# Mutating an antibody Fv against the sulfur carrier protein ThiS

The target is ThiS, a sulfur carrier protein from Enterobacterales: MKITVNGDEITQAEATTVLRLLEKLALNAPGTALALNASILPRTQWEHHALRDGDELVIFQAIAGG

The starting binder is an antibody Fv with a heavy and a light chain: VH: QVQLQQSGTELKKPGASVKISCKATGYTVTSKYIEWIKQRPGHGLEWIGEIYAGGGIINYNENFKGKATFTANTSSNTVYMQLSSLTSEDSAVYYCAREGESNRLDYWGQGTLVTVSA VL: DIVMTQSQKFMSTSVGDRVSVTCKASQNIGRALAWYQEKPGQSPKTLIYSISTRHSGVPDRFTGSASGTDFTLTITNVQSEDLAEYFCQQVYSTPETFGGGTKLEIK

Structure prediction before any mutation:
């Protein structure tokens, strides 16, 4: 399965979840936000959302107030 | 206590097959990925693939497609790897390891030595 | 496939020293790098993941760092129990790949 993460194409196992991918990439810190195919995917959905071939992820750190 | 117990040492002839078991205790095997890793002396470690029995997900390293087959018996809390058409290149220690919550291997089996000789 | 190269196959050091084990990735892997320790007669165990995060129970004398695609495991105040083989692994892109290993010998 090929997906794009912040413009970089990577190969991942079929049916891997968003959470599992973000953990592998160390992009799951508190305050992290995700757009999947140009739509925000809430953090509460990451654990169960399976990625599909061709998915485009934009991952960014939201600035957390102290 | 989380433990992964692997089956014992195997001595095989070329062309045979072997089935290695990995029995989980202390957690339900369907709840985590199990990864299989090959270690040959002087060759380091190779990722063979992974199984997530709870989701019916199996992924193989392309280099092991046709060589390795993963199965599970959830009633016995056990996963298996079968290696087919054994050659001397398959002589190695094989590990099963559990993927933890940080997506890193947190528990490893004790290893299973497979020796293939004519 | 992403190649992980550990150019030093053997290293020798003494108790109390500082030693660095190096690993080079053949392409960008972001932060998706782990280090494993395999002591004689034991299964491997995870030392460090995400370049620099220590796994639970790992002493703080083990640290990880990176510069581009060059990754380093540093052991300060080396102890006799650090006699082991050390492996890096990338988990950025499948297949996940390991370095060839570095055997650390304690004099």
């Amino acid at each position: 399965m090929k997906i794009t993460v912040n413009g970089d194409e990577i190969t991942q196992a079929e049916a891997t979840t968003v959470l599992r991918l973000l953990e592998k990439l160390a992009l799951n810190a508190p305050g992290t936000a995700l757009a999947l195919n140009a739509s925000i995917l809430p953090r509460t959905q990451w654990e169960h959302h399976a990625l599909r071939d061709g998915d485009e992820l934009v991952i960014f750190q939201a600035i957390a107030g102290g | 206590q989380v433990q992964l117990q692997q089956s014992g040492t195997e001595l095989k002839k070329p062309g045979a097959s072997v089935k290695i078991s990995c029995k989980a205790t202390g957690y339900t095997v369907t709840s985590k990925y199990i990864e299989w890793i090959k270690q040959r002396p002087g060759h380091g470690l190779e990722w063979i693939g992974e199984i997530y029995a709870g989701g019916g997900i199996i992924n193989y390293n392309e280099n092991f497609k046709g060589k390795a087959t993963f199965t599970a018996n959830t009633s016995s809390n056990t996963v298996y790897m079968q290696l087919s058409s054994l050659t001397s290149e398959d002589s190695a220690v094989y590990y099963c390891a559990r993927e933890g919550e940080s997506n890193r291997l947190d528990y490893w089996g004790q290893g299973t030595l497979v020796t293939v000789s004519a | 496939d992403i190649v992980m190269t550990q150019s030093q196959k053997f290293m020798s050091t003494s108790v109390g020293d500082r030693v660095s084990v190096t690993c080079k990735a053949s392409q960008n892997i972001g932060r998706a790098l782990a280090w494993y320790q395999e002591k004689p007669g034991q299964s491997p165990k995870t030392l460090i993941y995400s370049i620099s995060t220590r796994h639970s129970g790992v002493p703080d004398r083990f640290t990880g760092s990176a510069s581009g695609t060059d990754f380093t495991l540093t052991i300060t105040n080396v102890q006799s129990e650090d006699l082991a083989e050390y492996f890096c692994q990338q988990v950025y892109s499948t297949p996940e790949t390991f370095g060839g290993g570095t055997k650390l010998e304690i004099k």

All structures and effects on binding described here come from computational prediction, not from laboratory measurement. Residues are numbered sequentially along each chain.

## The site

The Fv covers a helix of ThiS, a neighbouring strand and the adjoining loops. On the helix, target Arg20 forms salt bridges with heavy Glu50 and Glu99 and lies against heavy Tyr33, while target Lys24 pairs with light Glu96. At the helix's end, target Leu25 meets light Ala32, and target Ala26 meets light Arg31. Light Tyr92, Ser93 and Thr94, in CDR-L3, follow the target strand from Asp8 to Gln12.

Each variant is built on the running best, which is initially this Fv.

## Heavy Y33F/E101L with light N28S/R31A

If the binder takes on heavy Y33F/E101L and light N28S/R31A, its engagement with the target will likely be impaired. Heavy Phe33 still rests on target Arg20, and heavy position 101 has no lasting contact either way. Light Ser28 loses a faint touch on target Asp8, and light Ala31 only grazes target Leu25 and Ala26, where arginine packs against Ala26. Thinner packing may contribute, but no single mutation can be blamed. None is kept.

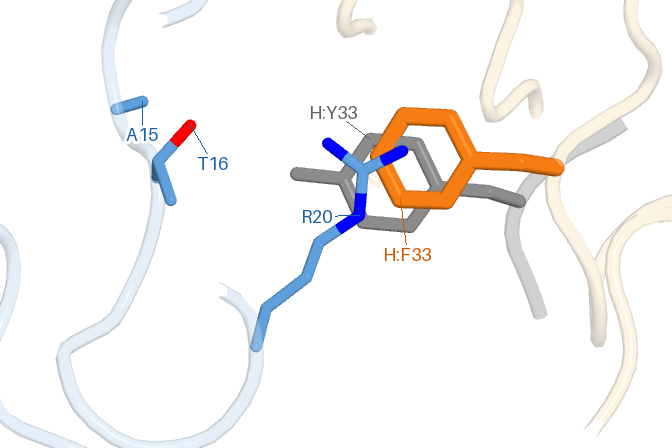
Heavy Y33F beside target Ala15, Thr16 and Arg20, with the old side chain gray, the new one orange and target residues blue. Dashes in these pictures mark polar contacts in a single prediction; only those that persist from model to model count as bonds in the text.

## Light E96Y

The predicted outcome for light E96Y, compared with the running best, is a large loss. Light Glu96 forms a salt bridge with target Lys24, and with tyrosine there the Fv cannot be placed reliably on the target. A bulky, neutral ring is probably a poor substitute for the lysine's countercharge. Glutamate stays.

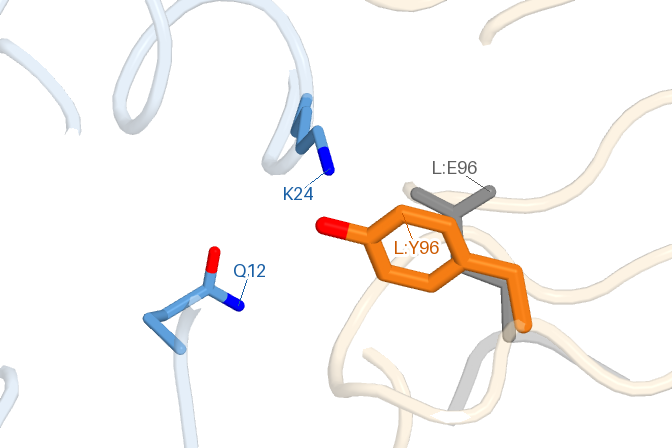
Light E96Y laid onto the earlier design's pose, with target Gln12 and Lys24.

## Heavy E101K

Heavy E101K likely makes the binder neither tighter nor looser than the running best. This CDR-H3 glutamate has no stable partner on the target, and lysine merely brushes target Glu23. Even a charge reversal seems to matter little at the fringe of the interface. The mutation is not adopted.

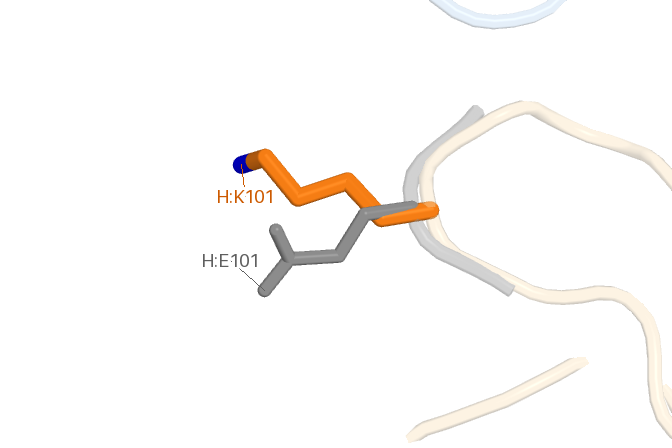
Heavy E101K, with no target residue near enough to be drawn.

## Light A32Y/S50L/Y92Q/E96Q

Light A32Y/S50L/Y92Q/E96Q is predicted to make the Fv bind far worse, and no trustworthy bound arrangement emerges. In the running best, light Ala32 sits against target Leu25, light Ser50 skims target Ala26, and light Glu96 pairs with target Lys24. The side chain of light Tyr92 hydrogen-bonds to target Asp8 and covers target Ile10 and Leu25. Crowding, the missing ring and the missing charge are all plausible causes, and the whole set is dropped.

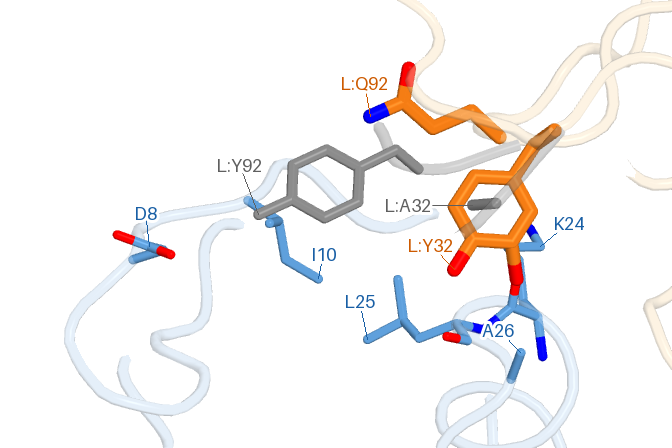
Light Y92Q and A32Y with target Asp8, Ile10, Lys24, Leu25 and Ala26.

## Light R31M

For the light R31M variant, the computed affinity holds steady. Methionine lies against target Ala26 as arginine does, which suggests that this contact needs a long side chain more than a charge. Elsewhere, heavy Asn103 gains packing with target Arg20 and a hydrogen bond to target Glu23, while light Val91 comes away from target Lys24. The running best is unchanged.

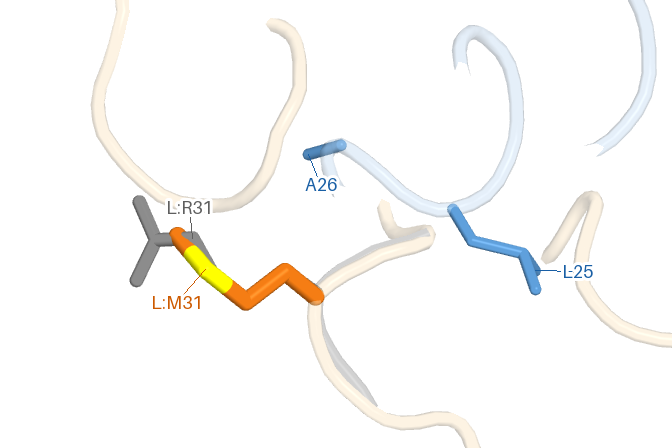
Light R31M next to target Leu25 and Ala26.

## Light Y92D

What light Y92D does to predicted binding is reduce it sharply. Tyrosine spans target Ile10 and Leu25 and hydrogen-bonds to target Asp8, whereas the aspartate variant has no dependable placement. Aspartate would leave the hydrophobic pair uncovered and bring a negative charge near Asp8, and either could explain the loss. Tyrosine is retained.

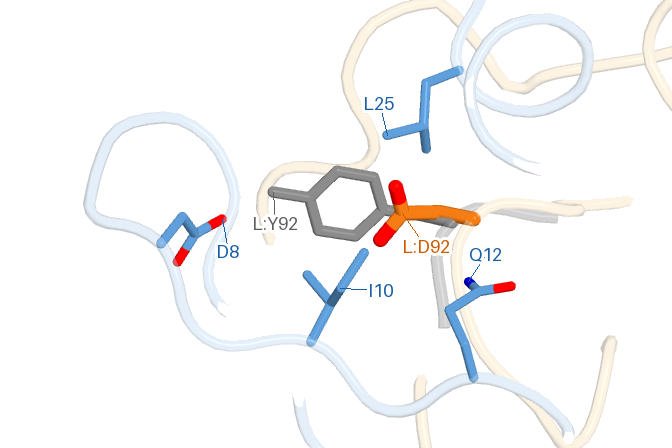
Light Y92D laid onto the earlier design's pose, with target Asp8, Ile10, Gln12 and Leu25.

## Light S50G

If the binder takes on light S50G, its engagement with the target will likely be enhanced. Serine and glycine at this CDR-L2 position both make only glancing contact with target Ala26. Light Tyr92 gains packing against target Asp8, and heavy Asn103 loses its packing against target Lys24. These shifts do not clearly explain the gain. The variant becomes the running best.

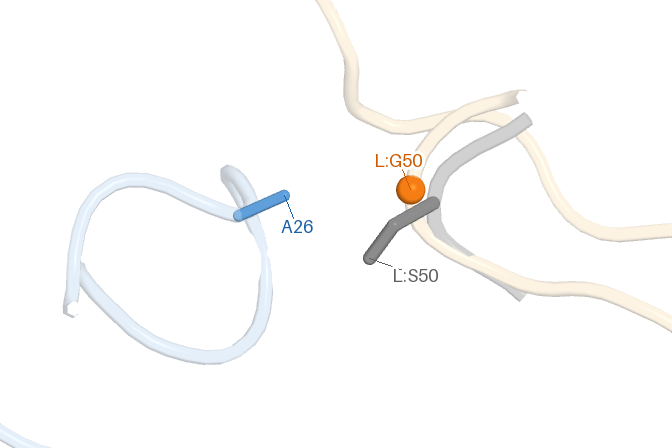
Light S50G near target Ala26.

## Heavy S102H

The modelled outcome for heavy S102H, set against the running best, is a wash. Serine makes no persistent target contact, and histidine only just reaches target Glu23, while neighbouring heavy Asn103 settles back against target Lys24. Like heavy position 101, this spot appears peripheral. Serine stays.

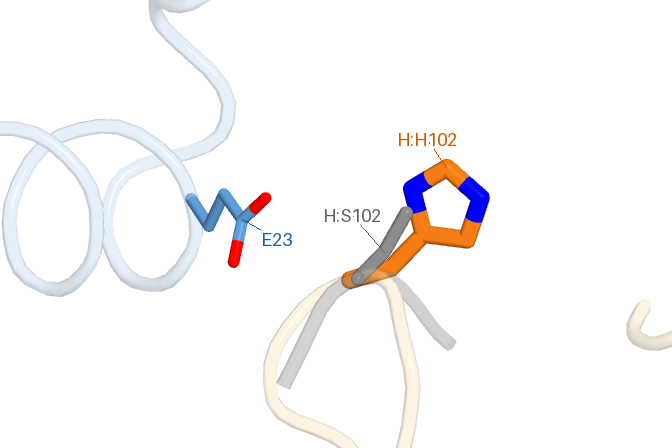
Heavy S102H near target Glu23.

## Heavy Y33N

Heavy Y33N likely makes the Fv a looser binder than the running best. The tyrosine in CDR-H1 lies against target Arg20, which asparagine hardly reaches. An aromatic ring offers arginine a broad, flat face, and its removal probably costs more than is recovered by heavy Asn103 regaining contact with target Lys24. The mutation is discarded.

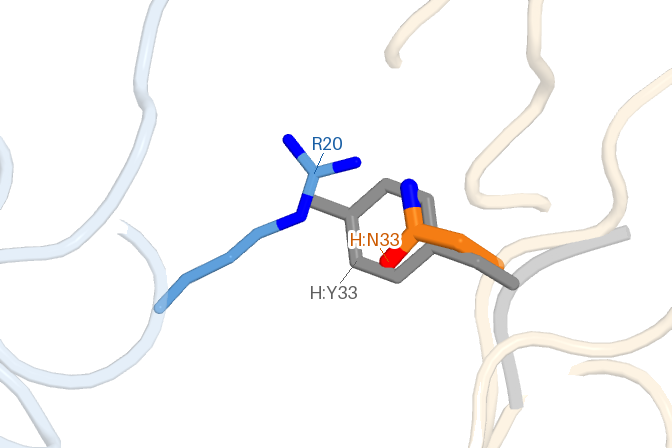
Heavy Y33N beside target Arg20.

## Heavy Y33W/E35Q with light N28H/A32Y

Heavy Y33W/E35Q with light N28H/A32Y is expected to make the Fv bind much worse, and its position on the target becomes uncertain. Beforehand, heavy Tyr33 and light Ala32 rest on target Arg20 and Leu25, while heavy Glu35 and light Asn28 graze target Arg20 and Asp8. Light A32Y again features in a large loss, so a ring may crowd the end of the helix, but neither variant isolates it. Nothing is carried forward.

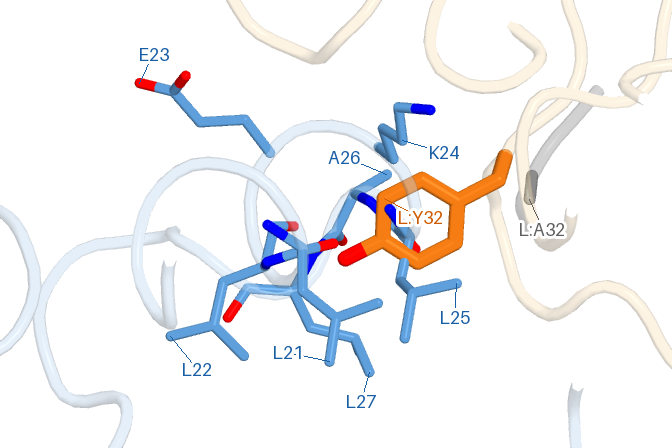
Light A32Y laid onto the earlier design's pose, with target residues Leu21 through Leu27.

## Light S93L

For the light S93L variant, the predicted affinity declines steeply. Serine hydrogen-bonds to the backbone of target Thr11, and with leucine no well-defined complex is found. Leucine has no hydroxyl to offer, and its bulk may push CDR-L3 away from the strand. Serine remains.

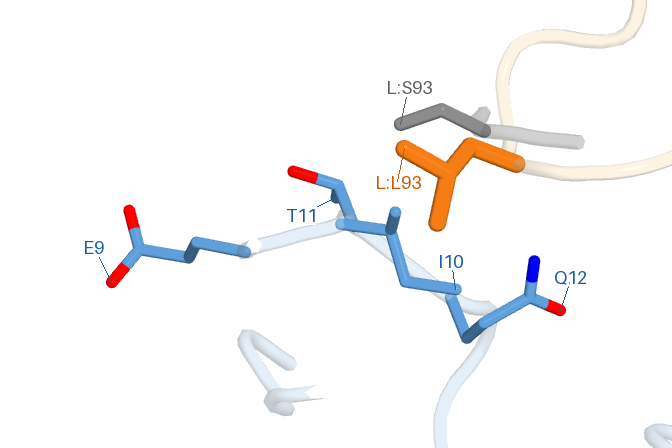
Light S93L laid onto the earlier design's pose, with target Glu9, Ile10, Thr11 and Gln12.

## Light Y92H

What light Y92H does to computed binding is essentially nothing. Histidine keeps the packing against target Ile10 and the backbone hydrogen bond to target Gln12, but gives up tyrosine's contacts with target Asp8 and Leu25. Nearby, light Ser93 and heavy Asn103 gain packing, while light Thr94 and heavy Asn59 lose some contact. Set beside light Y92D, this suggests that a ring over Ile10 matters more than the hydrogen bond to Asp8. The running best keeps tyrosine.

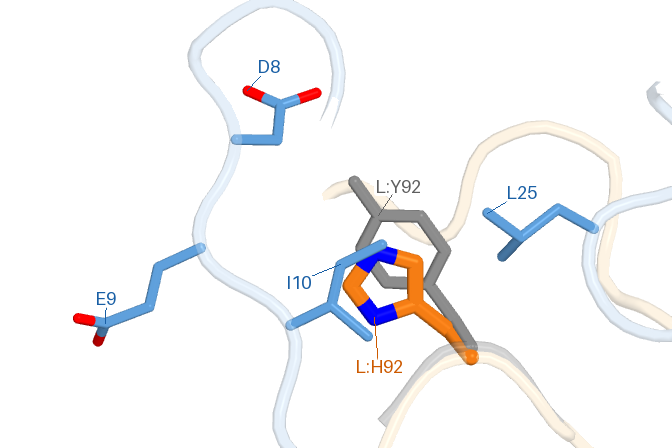
Light Y92H with target Asp8, Glu9, Ile10 and Leu25.

## Heavy E99Q

If the binder takes on heavy E99Q, its engagement with the target will likely be severely impaired. Glutamate forms a salt bridge with target Arg20, and the glutamine variant cannot be positioned with confidence. Because glutamine has nearly the same size and shape, the result points to the negative charge as the important feature. Glutamate is kept.

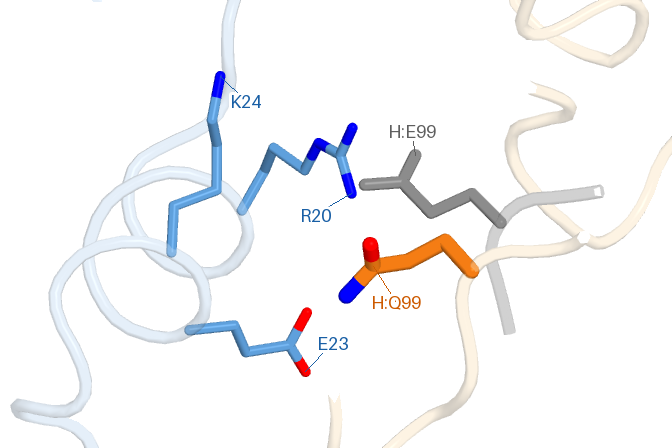
Heavy E99Q with target Arg20, Glu23 and Lys24.

## Light A32G

The expected outcome for light A32G, relative to the running best, is a large loss. Alanine's methyl group sits against target Leu25, which glycine scarcely touches, and light Thr94 also loses its packing against target Gln12. Glycine may leave a gap or loosen CDR-L1. Together with the tyrosine-containing variants, this suggests a space sized for a small side chain. Alanine stays.

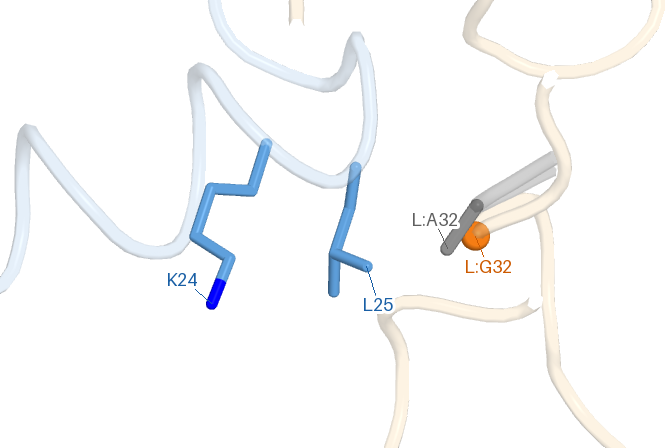
Light A32G beside target Lys24 and Leu25.

## Light T94D

Light T94D likely makes the Fv a tighter binder than the running best. Aspartate preserves the backbone-to-backbone hydrogen bond and the packing with target Thr11, but loses threonine's additional bond to that backbone and its contact with target Gln12. Light Ser93 gains packing against target Ile10, and heavy Asn59 loses its bond to the backbone of target Glu14.

These contacts alone do not account for the gain. A negative charge near target Lys24 may help, although no salt bridge between the two appears in this variant. It becomes the running best, carrying light S50G/T94D.

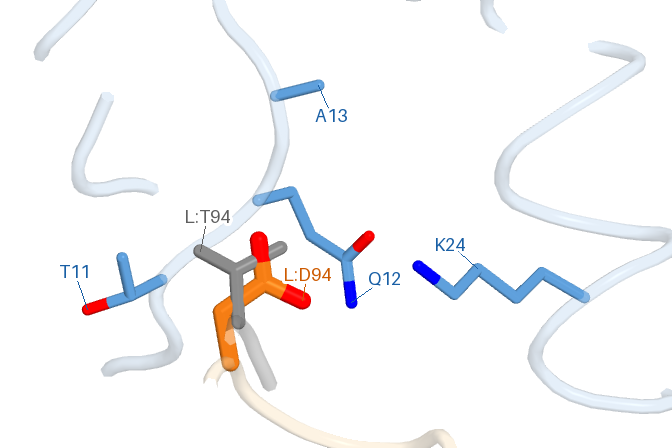
Light T94D with target Thr11, Gln12, Ala13 and Lys24.

## Heavy E99W

Heavy E99W is computed to make the Fv bind far worse. The salt bridge to target Arg20 gives way to tryptophan packing against target Arg20 and Lys24. Heavy Glu35 and Glu50 pick up salt bridges to those two residues respectively, while light Ser93 and Asp94 lose packing along the strand. As with heavy E99Q, the site seems to need a carboxylate at this particular position, and new contacts nearby do not compensate. The mutation is rejected.

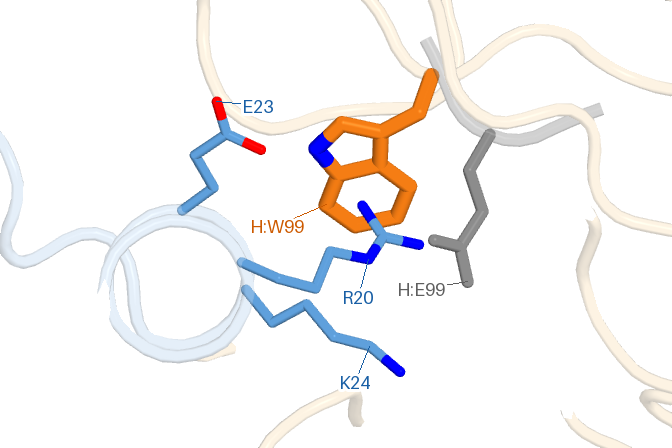
Heavy E99W with target Arg20, Glu23 and Lys24.

## Heavy Y33E

For the heavy Y33E variant, the modelled affinity declines greatly. Glutamate forms a salt bridge with target Arg20 in place of tyrosine's packing. That arginine already has heavy Glu50 and Glu99 as partners, so another acid may add repulsion and a desolvation cost. As with heavy Y33N, the aromatic face is also gone. Tyrosine remains.

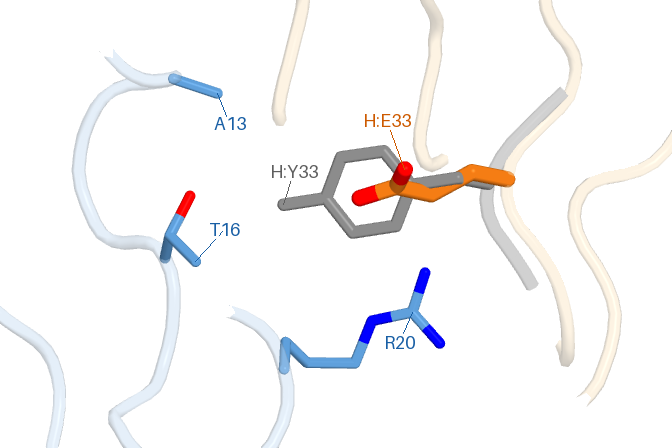
Heavy Y33E with target Ala13, Thr16 and Arg20.

## Heavy K32R with light G30R/R31M/S52T

What heavy K32R with light G30R/R31M/S52T does to predicted binding is improve it. Where light Gly30 has no lasting contact, arginine forms a salt bridge with target Asp8 and a hydrogen bond to the backbone of target Asn6. Light Met31 lies against target Ala26 and Leu27, which light Arg31 only skims in the running best. Heavy position 32 and light position 52 have no steady target partner before or after. Elsewhere, heavy Tyr33 gains a hydrogen bond to target Thr16, and heavy Glu50 a salt bridge to target Lys24.

Light Arg30 is a plausible contributor, since light R31M alone is neutral in an earlier background, but the gain can only be assigned to the set. All four mutations are carried forward.

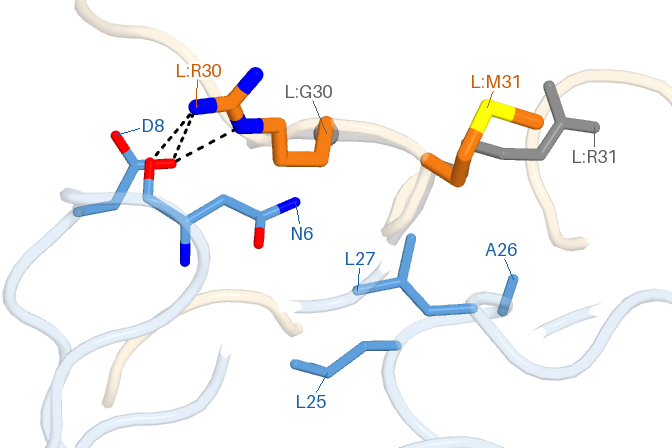
Light R31M and G30R with target Asn6, Asp8, Leu25, Ala26 and Leu27.

## The resulting Fv

The overall best design carries heavy K32R and light G30R/R31M/S50G/S52T/T94D. It is predicted to bind far better than the starting Fv, and its confidently modelled interface includes a salt bridge between light Asp94 and target Lys24.

Its sequence is: VH: QVQLQQSGTELKKPGASVKISCKATGYTVTSRYIEWIKQRPGHGLEWIGEIYAGGGIINYNENFKGKATFTANTSSNTVYMQLSSLTSEDSAVYYCAREGESNRLDYWGQGTLVTVSA VL: DIVMTQSQKFMSTSVGDRVSVTCKASQNIRMALAWYQEKPGQSPKTLIYGITTRHSGVPDRFTGSASGTDFTLTITNVQSEDLAEYFCQQVYSDPETFGGGTKLEIK

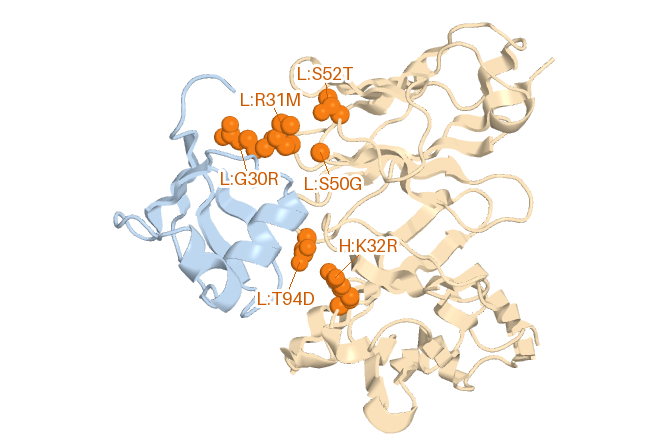
The whole final complex, with the target pale blue, the binder pale orange and side chains that differ from the start as orange spheres.

## What ThiS wants from a binder

The predictions favor acidic partners for the basic residues of the helix: heavy Glu99 for target Arg20 and light Glu96 for target Lys24, joined in the final model by heavy Glu50 and light Asp94. Target Arg20 also appears to want an aromatic face, supplied by heavy Tyr33.

Along the strand, they favor a ring at light position 92, either tyrosine or histidine, over target Ile10, and a small hydrogen-bonding serine at light position 93. Near the helix's end, they favor light Ala32 against target Leu25 and glycine at light position 50. Light Arg30 reaching target Asp8 and light Met31 covering target Ala26 and Leu27 are favored as part of a combination.

The predictions argue against removing the charge at heavy position 99 or light position 96, trading the rings at heavy position 33 or light position 92 for acids or small polar residues, and putting bulk at light position 93. Light Ala32 is best neither shrunk nor, on weaker evidence, enlarged. The single mutations at heavy positions 101 and 102 make little predicted difference.